User: The target is large ribosomal subunit protein bL28, and the binder is an antibody Fv. Where do they meet?

Target: MARVCQITGKKTRTGNNVSHANNKTKRTFAPNIQKKRFFLSEENRWVTLKLSTKAIKTISSKGLSAVLEKATAAGYLKKY

Starting design: VH: EVQLQQSGPVLVKPGASVKISCKASGYTYTYLYVHWVRQSNGKSLEWIGRIKPRSGDTSYKHNFKDKASLTVDKSSSTAYMELHSLTSEDSAVYYCARNYYKYWGQGTTLTVSS VL: QAVVTQESALTTSPGETVTLTCRSSTGAVTDDHNANWVQEKPDHLFTGLIAGTDVRLPGVPARFSGSLIGDKAALTITGAQTEDEAIYFCALRYNNLRVFGGGTKLTVL

Backbone model:
């Protein structure tokens, strides 16, 4: 099963802890993907995205419109 | 392969209006903007405006707000630009571009001559 | 009334690295300007190379790269080839508007 950040293209992966001697656990390879709405002022509408916490921070710092155009150009986001 | 086919060259007199078409093929119309740009006498490209095919949402550069009207017919995958009140200064080659300017039409030459 | 400025002409040789720049009259170019780079070859053959400052579009050779350098957007061609002789335009985003630069004629001798 895979959840994919629409901004960065990063995926969640099903962990398999079989190979390590009771490895204390690599929880850090799965991004936290959440569904969140953002207002796109250029089009006067709301956009819903499935994205990581890091991507939310990137939107706050770089601006929603610029981030959406880049993610779409990179192929991580198909439509918005 | 995405291809953008524009309508043929146009020769008109000042004061006329013209409608230029841009038909997309090889890929279904998308949620991406169609941009319109002109190039006069080998000069820089001048951005005219854009339209989002899904919603019809438009934006125009200030000097083109009363000059150009952008529309889309989604059933035919065709974008249109209508140009109004033409003067000789509107003579140029007009282009449509899609997918972040990746794909361009072949250009439509507009000549406005008295 | 933003003005986007590029070098009018640059000359390079096959195998050399050349960098074209794109300046905004409004201040430093940032990721918010979403710089695009477009190539025009003879007979008005236009194709996009870079979007979003640094995203190489599908099918564009790896020798083309986009970045921000200082206060400008930049297109770098690493190992220029004779077929790279062309005019290169940048376009900057200003909210819902776009402004093209004047284009740089690149000669490869």
């Amino acid at each position: 099963m895979a959840r994919v950040c629409q901004i960065t293209g990063k995926k969640t992966r099903t962990g398999n802890n079989v190979s390590h001697a009771n490895n204390k656990t690599k929880r850090t390879f799965a991004p936290n993907i959440q569904k969140k709405r953002f207002f796109l002022s250029e089009e006067n509408r709301w956009v819903t995205l499935k994205l990581s916490t890091k991507a939310i921070k990137t939107i706050s710092s770089k601006g929603l419109s610029a981030v959406l155009e880049k993610a779409t150009a990179a192929g991580y986001l198909k439509k918005y | 392969e995405v291809q953008l086919q524009q309508s043929g060259p146009v020769l008109v007199k000042p004061g006329a209006s013209v409608k230029i078409s841009c038909k997309a093929s090889g890929y279904t119309y998308t949620y991406l903007y169609v941009h319109w740009v002109r190039q006069s006498n080998g000069k820089s490209l001048e951005w005219i405006g854009r339209i989002k095919p899904r919603s019809g949402d438009t934006s125009y550069k200030h000097n083109f707000k009363d000059k150009a009207s952008l529309t889309v017919d989604k059933s035919s995958s065709t974008a249109y630009m209508e140009l109004h009140s033409l003067t000789s200064e509107d003579s140029a080659v007009y282009y449509c571009a899609r997918n972040y300017y990746k794909y361009w039409g072949q250009g439509t030459t507009l000549t406005v001559s008295s | 009334q933003a003005v986007v400025t590029q070098e009018s002409a640059l000359t390079t040789s096959p195998g050399e690295t050349v960098t074209l720049t794109c300046r905004s009259s409004t201040g430093a170019v940032t990721d918010d300007h979403n710089a695009n780079w477009v190539q025009e070859k003879p007979d008005h053959l236009f194709t996009g190379l870079i979007a979003g400052t640094d995203v190489r579009l599908p099918g564009v050779p790896a020798r083309f790269s986009g970045s921000l350098i200082g206060d400008k957007a930049a297109l770098t061609i690493t190992g220029a080839q004779t077929e790279d002789e062309a005019i290169y335009f940048c376009a900057l985003r200003y909210n819902n508007l776009r402004v093209f630069g004047g284009g740089t004629k690149l000669t490869v001798l």

Model: The site combines a helical stretch of the target, K62 to A74, with residues around E42 and E43 and the tail, K78 to Y80. All structures and binding outcomes here are computed, not measured. Numbering runs sequentially along each chain. Binder residues are marked VH or VL, and unmarked ones belong to the target.

User: VL D54 forms a salt bridge with K70. Would the VL D54S mutant bind less well than the starting design?

Model: Yes, it is predicted to bind far less well, and no reliable pose emerges. Serine cannot supply the negative charge that pairs with the lysine, which probably explains the loss.

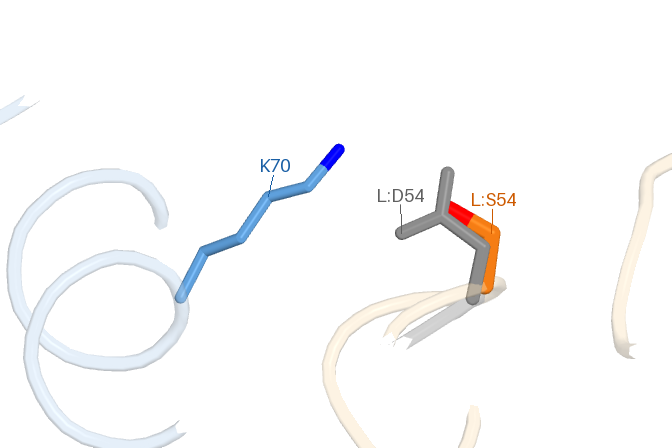
VL D54S beside target K70, with the old side chain gray, the new one orange and target residues blue. In every panel, a dashed line is a polar contact in that particular model; the discussion ignores those that don't recur across predictions.

User: VL N95 grazes E42, and VL R98 forms a salt bridge with E69. Would you expect VL N95Q/R98S to loosen the binder's hold?

Model: Yes, the predicted hold loosens greatly, leaving the binder's placement uncertain. Losing the arginine's charge is a plausible cause, though the two edits are not tested separately.

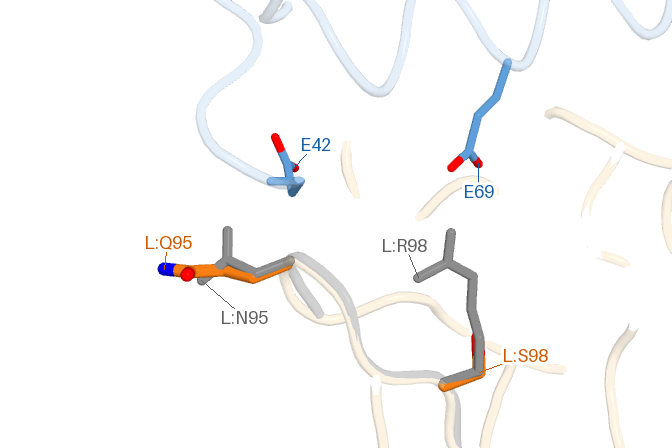
VL N95Q/R98S laid onto the earlier design's pose, near target E42 and E69.

User: VL G52 lightly touches K70, while VL V55 rests against K70, A73 and A74. How does VL G52L/V55L compare with the starting design in affinity?

Model: It falls far short in the predictions, without a trustworthy pose. The added bulk may crowd the target helix, but either leucine could be responsible.

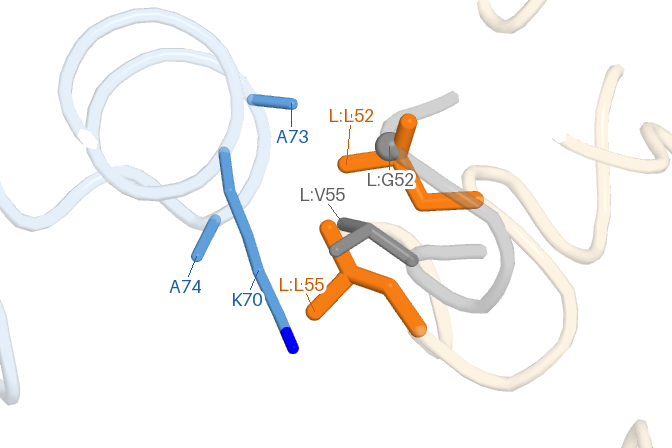
VL G52L/V55L with target K70, A73 and A74.

User: VH R54 has no stable contact with the target. Describe the change in predicted affinity from VH R54E.

Model: Predicted affinity rises, and this mutant becomes the current lead. The glutamate makes no stable contact either, but VH D57 now lies against E43 and VH Y100 hydrogen-bonds to T72. The benefit may be electrostatic, since a negative charge should suit the nearby K79 better than a positive one.

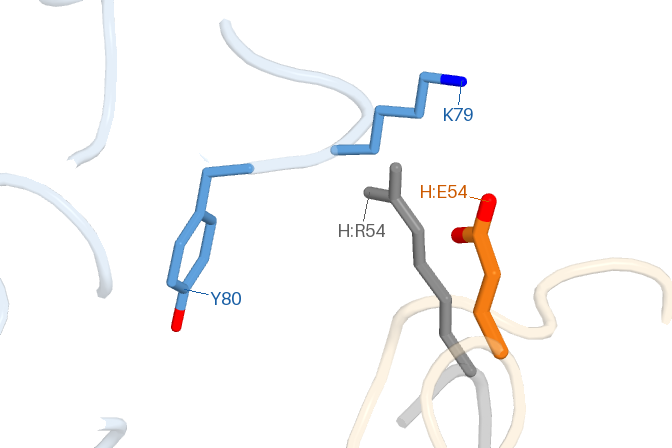
VH R54E with target K79 and Y80.

User: VL N34 touches A66 and hydrogen-bonds to E69. Would VL N34F outcompete the current lead?

Model: No, it is predicted to lose. The phenylalanine lies against E69 and K70 but cannot replace the hydrogen bond. Other contacts rearrange: VH L32 meets T72, while the salt bridge from VH R50 to E42 disappears. A small polar side chain seems the better neighbor for E69.

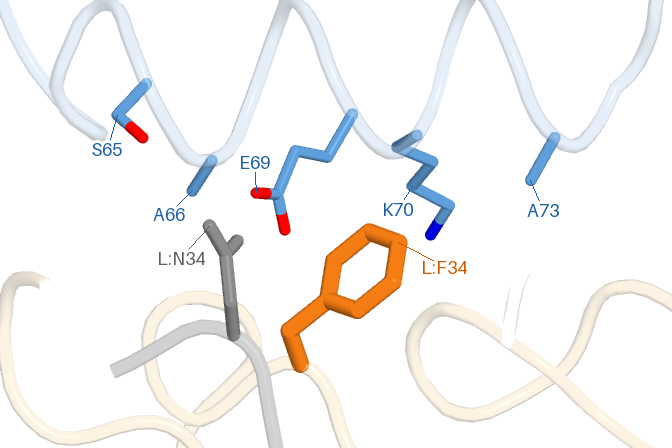
VL N34F with target A66, E69 and K70.

User: VH Y100 covers E69, T72 and A73 and hydrogen-bonds to T72. Would VH Y100P bind less well than the current lead?

Model: Yes, modelled binding is much weaker, with no dependable pose. Proline removes both ring and hydroxyl, and it may also distort the CDR-H3 loop.

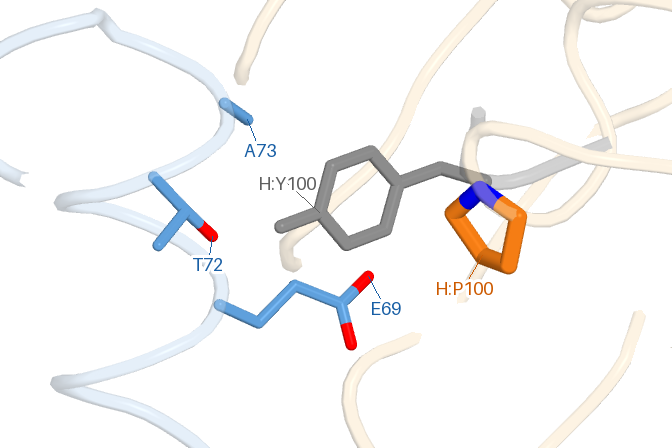
VH Y100P laid onto the earlier design's pose, near target E69, T72 and A73.

User: VH Y31 lies against K78 and K79. Would you expect VH Y31R to loosen the hold?

Model: Yes, the predicted hold loosens sharply, and the complex is poorly defined. Tyrosine probably fits along the lysines' hydrocarbon stems in a way arginine cannot, and the added positive charge may repel their tips.

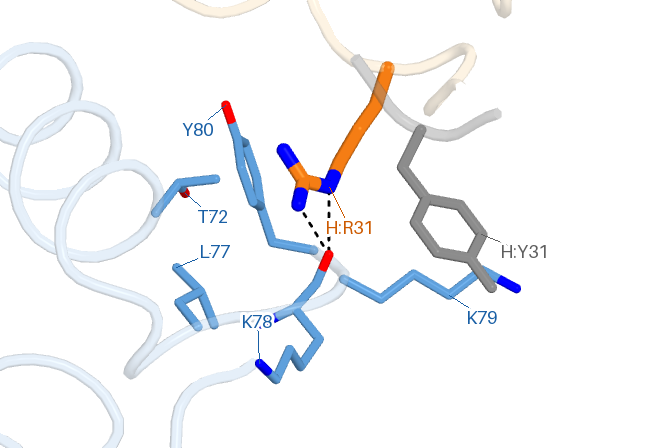
VH Y31R with target K78, K79 and their neighbors.

User: VH N99 makes no lasting contact, and VL G52 just brushes K70. How does VH N99Y/VL G52E compare with the current lead?

Model: It outperforms the lead in predicted affinity, so both edits carry forward. The pose shifts. VH Y99 touches A73 and hydrogen-bonds to the backbone of T72, A73 and G75, while VL E52 sits against K70 and the like-charged E69. VH Y29 gains a hydrogen bond to K78, but VH Y33 and VH R50 lose their bonds to E43 and E42, respectively. The new tyrosine's longer reach could explain the gain, although neither edit is isolated.

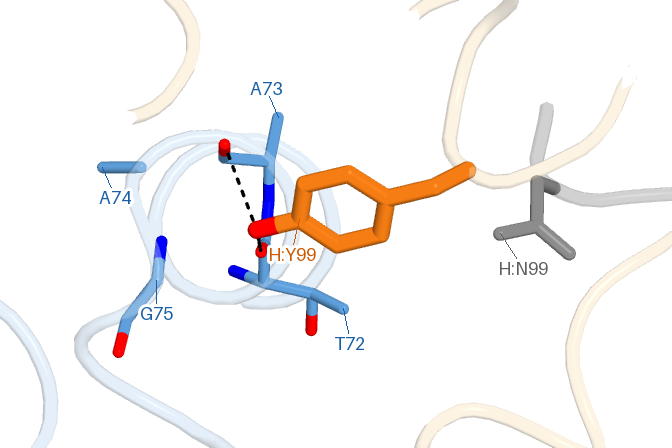
VH N99Y with target T72, A73, A74 and G75.

User: VL D54 pairs with K70, and VL P58 rests on A74. What happens to predicted affinity with VL D54E/P58V?

Model: It holds about steady, and the current lead stays. VL E54 keeps the salt bridge, while VL V58 only skims A73, A74 and G75. Set beside the serine mutant, this suggests that charge matters more than length at VL position 54.

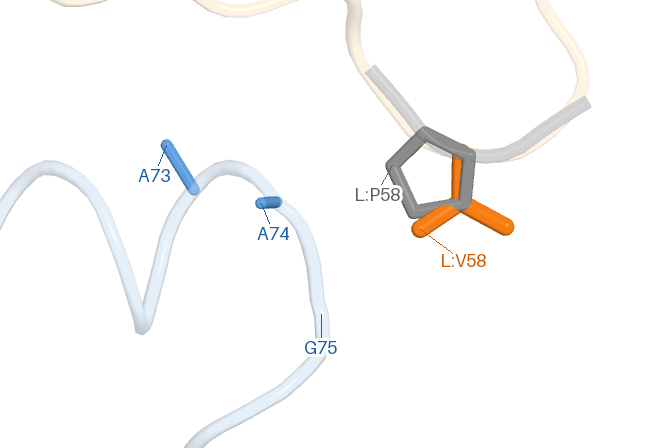
VL P58V with target A73, A74 and G75.

User: VH Y31 now hydrogen-bonds to the K78 backbone besides touching K78 and K79. VH Y100 hydrogen-bonds to E69 and covers T72 and A73. Would VH Y31F/Y100N outcompete the current lead?

Model: No, it is expected to lose by a wide margin, and it has no convincing pose. One edit removes a hydroxyl and the other an aromatic ring, so two parts of the interface may weaken together.

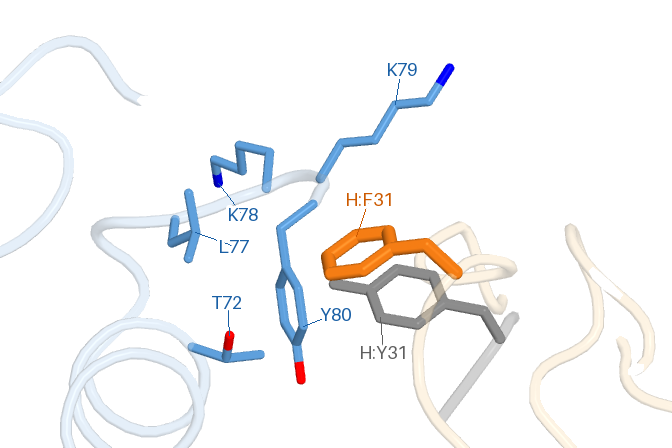
VH Y31F with target K78, K79 and their neighbors.

User: With VH Y100 still contacting E69, T72 and A73, would VH Y100P bind less well when made in this lead?

Model: Yes, far less well by prediction, again without a settled pose. The neighboring VH Y99 apparently cannot compensate for the missing ring or the constrained backbone.

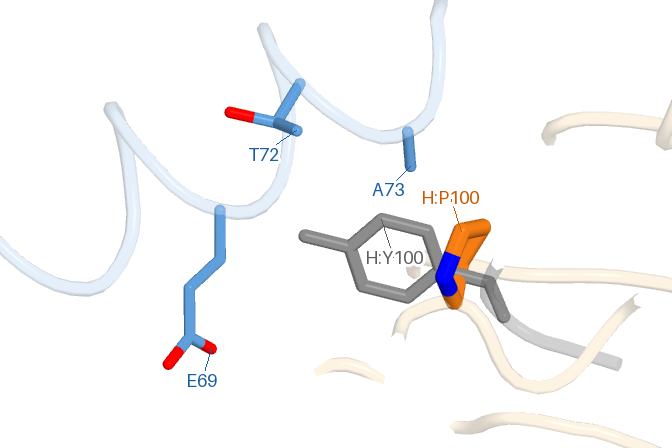
VH Y100P with target E69, T72 and A73.

User: VH Y31 holds K78 and K79, and the framework residue VL A51 scarcely reaches A73. Would VH Y31K/VL A51P loosen the hold?

Model: Yes, the computed hold is far looser, and no clear arrangement emerges. Lysine gives up the tyrosine's contacts and brings positive charge toward the basic tail, while proline may strain the framework. Their shares of the loss are unknown.

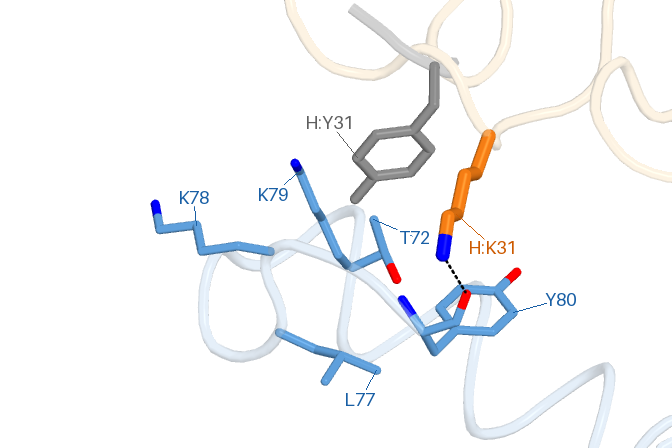
VH Y31K with target K78, K79 and their neighbors.

User: VH Y31 bonds to the K78 backbone, and VL E52 lies against E69 and K70. How does VH Y31F/VL E52D compare with the current lead?

Model: Its predicted affinity falls far short, and its placement is unreliable. Both mutants containing VH F31 fare badly, hinting that the tyrosine's hydroxyl matters. Each has a second edit, however, and here the shorter aspartate could also be at fault.

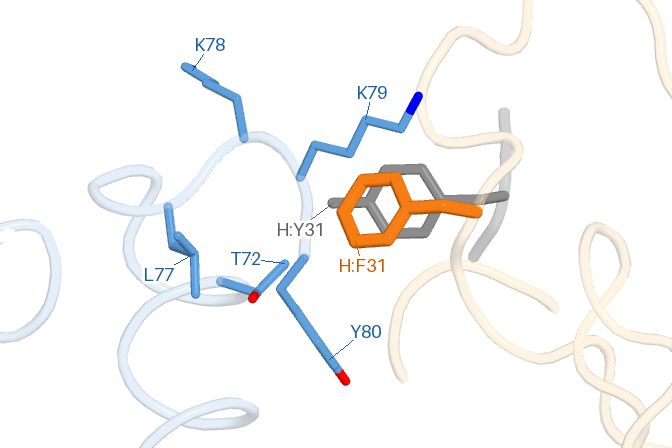
VH Y31F with target T72 and L77 through Y80.

User: Starting from those same contacts, describe the change in predicted affinity from VH Y31E/VL E52R.

Model: Predicted affinity falls steeply. VL R52 forms a salt bridge with E69, but VH E31 has no stable contact, and VH Y100 loses its hydrogen bond to E69. The new charge pair seemingly cannot repay those losses, and a charge opposite to the tail's lysines does not preserve the tyrosine's grip.

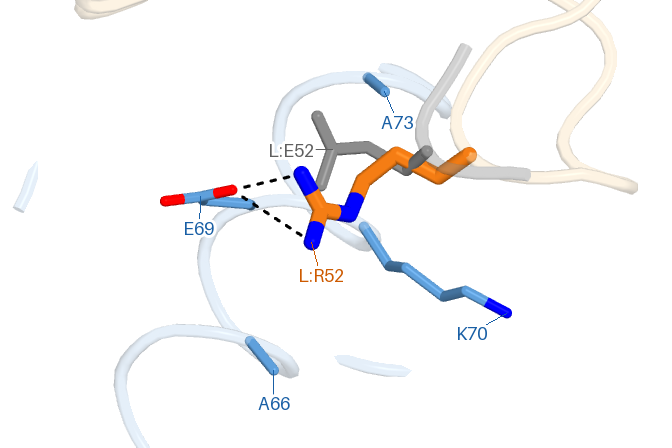
VL E52R with target A66, E69, K70 and A73.

User: VH Y29 touches and hydrogen-bonds to K78, and VL E52 remains against E69 and K70. Would VH Y29E/VL E52G outcompete the current lead?

Model: Yes, the predictions suggest it would, and it becomes the current lead. VH E29 only grazes K78, while the restored VL G52 hydrogen-bonds through its backbone to E69 and K70. The pose shifts, recovering the bonds from VH Y33 to E43 and VH R50 to E42, at the cost of some contacts from VH Y31 and VH Y99. Relieving repulsion with E69 may help, but that cannot be separated from the VH edit.

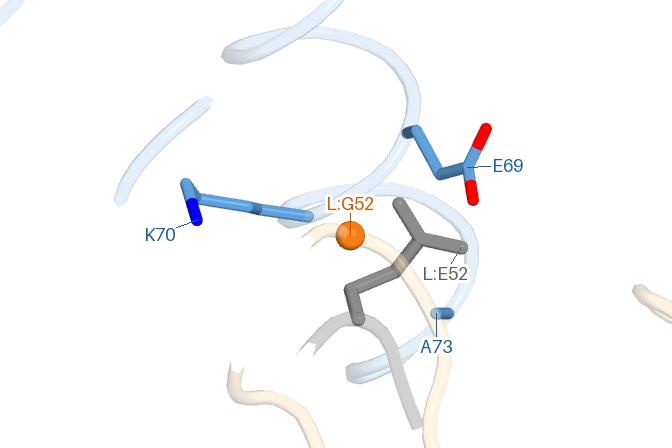
VL E52G with target E69, K70 and A73.

User: VH Y33 touches and hydrogen-bonds to E43, and VL D32 skims K62, G63, S65 and A66. Would VH Y33F/VL D32R bind less well than the current lead?

Model: Yes, it is predicted to bind less well. VH F33 still touches E43 but loses the hydrogen bond. VL R32 meets K62 and G63 and bonds to the S60 backbone, while VH Y99, VH Y100 and VL G52 each lose a hydrogen bond to the helix. Either the missing hydroxyl or a disturbance from the arginine could account for the drop.

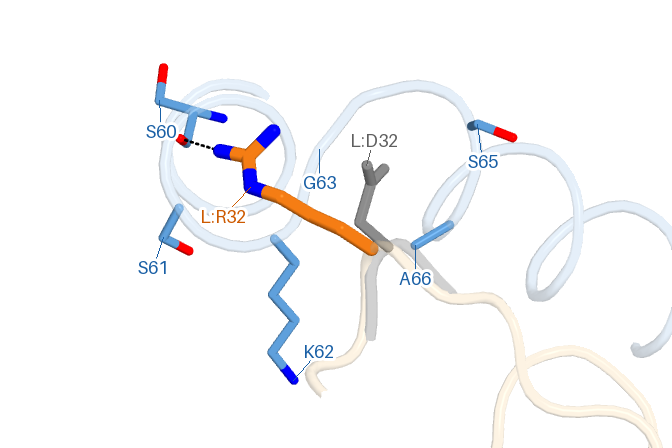
VL D32R with target S60, K62, G63 and their neighbors.

User: VH K52 forms a salt bridge with E43 and sits near the like-charged R45. Would you expect VH K52R to loosen the hold?

Model: No, the predicted hold tightens, and the edit is kept. Arginine retains the salt bridge, remains near R45, and adds packing and a hydrogen bond with Y80. VH R50 also settles against E42. The broad guanidinium group of VH R52 probably helps by engaging the acidic loop and the tail at once.

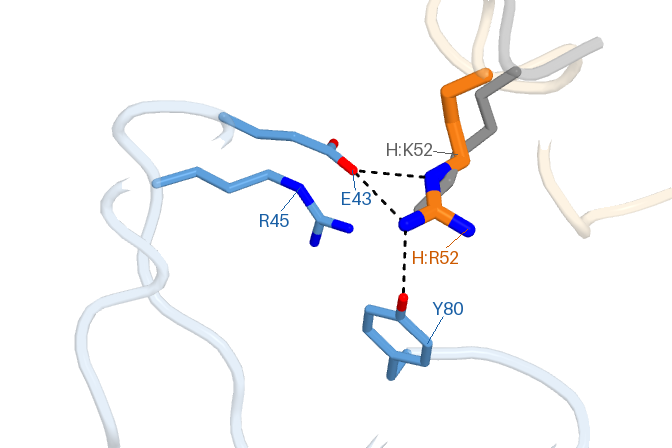
VH K52R with target E43, R45 and Y80.

User: Which design is best overall?

Model: The one carrying VH Y29E/K52R/R54E/N99Y, with VL back at its starting sequence. It is predicted to bind far better than the starting design, and its interface is modelled with confidence.

Final design: VH: EVQLQQSGPVLVKPGASVKISCKASGYTETYLYVHWVRQSNGKSLEWIGRIRPESGDTSYKHNFKDKASLTVDKSSSTAYMELHSLTSEDSAVYYCARYYYKYWGQGTTLTVSS VL: QAVVTQESALTTSPGETVTLTCRSSTGAVTDDHNANWVQEKPDHLFTGLIAGTDVRLPGVPARFSGSLIGDKAALTITGAQTEDEAIYFCALRYNNLRVFGGGTKLTVL

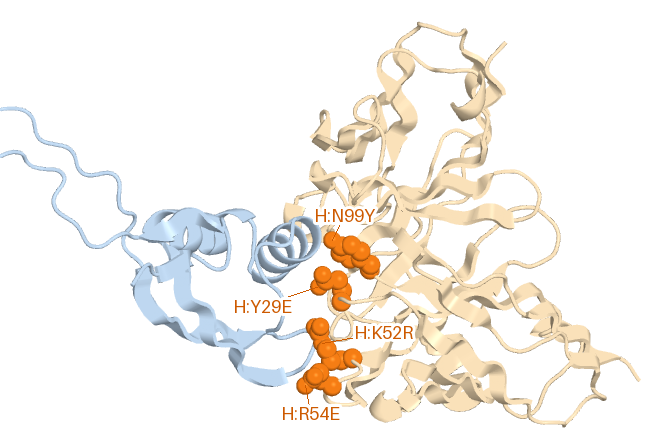
The whole final complex, with the target pale blue, the binder pale orange and side chains that differ from the start as orange spheres.

User: What does this target want from a binder?

Model: The predictions favor tyrosines against the helix and tail, surrounded by complementary charges. VH Y100 covers E69, T72 and A73, and VH Y31 lies along K78 and K79. VH Y99 adds a hydrogen bond to the A73 backbone, though its own contribution is not isolated.

The acidic loop suits arginines and hydrogen-bond donors. VH R50, VL R93 and VL R98 all pair with E42 in the final model, VH Y33 bonds to E42 and E43, and VH R52 links E43 with Y80. The target's lysines suit acids: aspartate or glutamate at VL position 54 for K70, and VH E54, which pairs with K79 in the final model. Close to the helix, the favored residues are compact, namely VL N34, VL G52 and VL V55.

The predictions argue against replacing VH Y31 or VH Y100, removing the charge at VL position 54, or putting phenylalanine at VL position 34. With less certainty, because the edits come in pairs, they also disfavor losing VL R98 or the hydroxyl of VH Y33, and placing leucines at VL positions 52 and 55.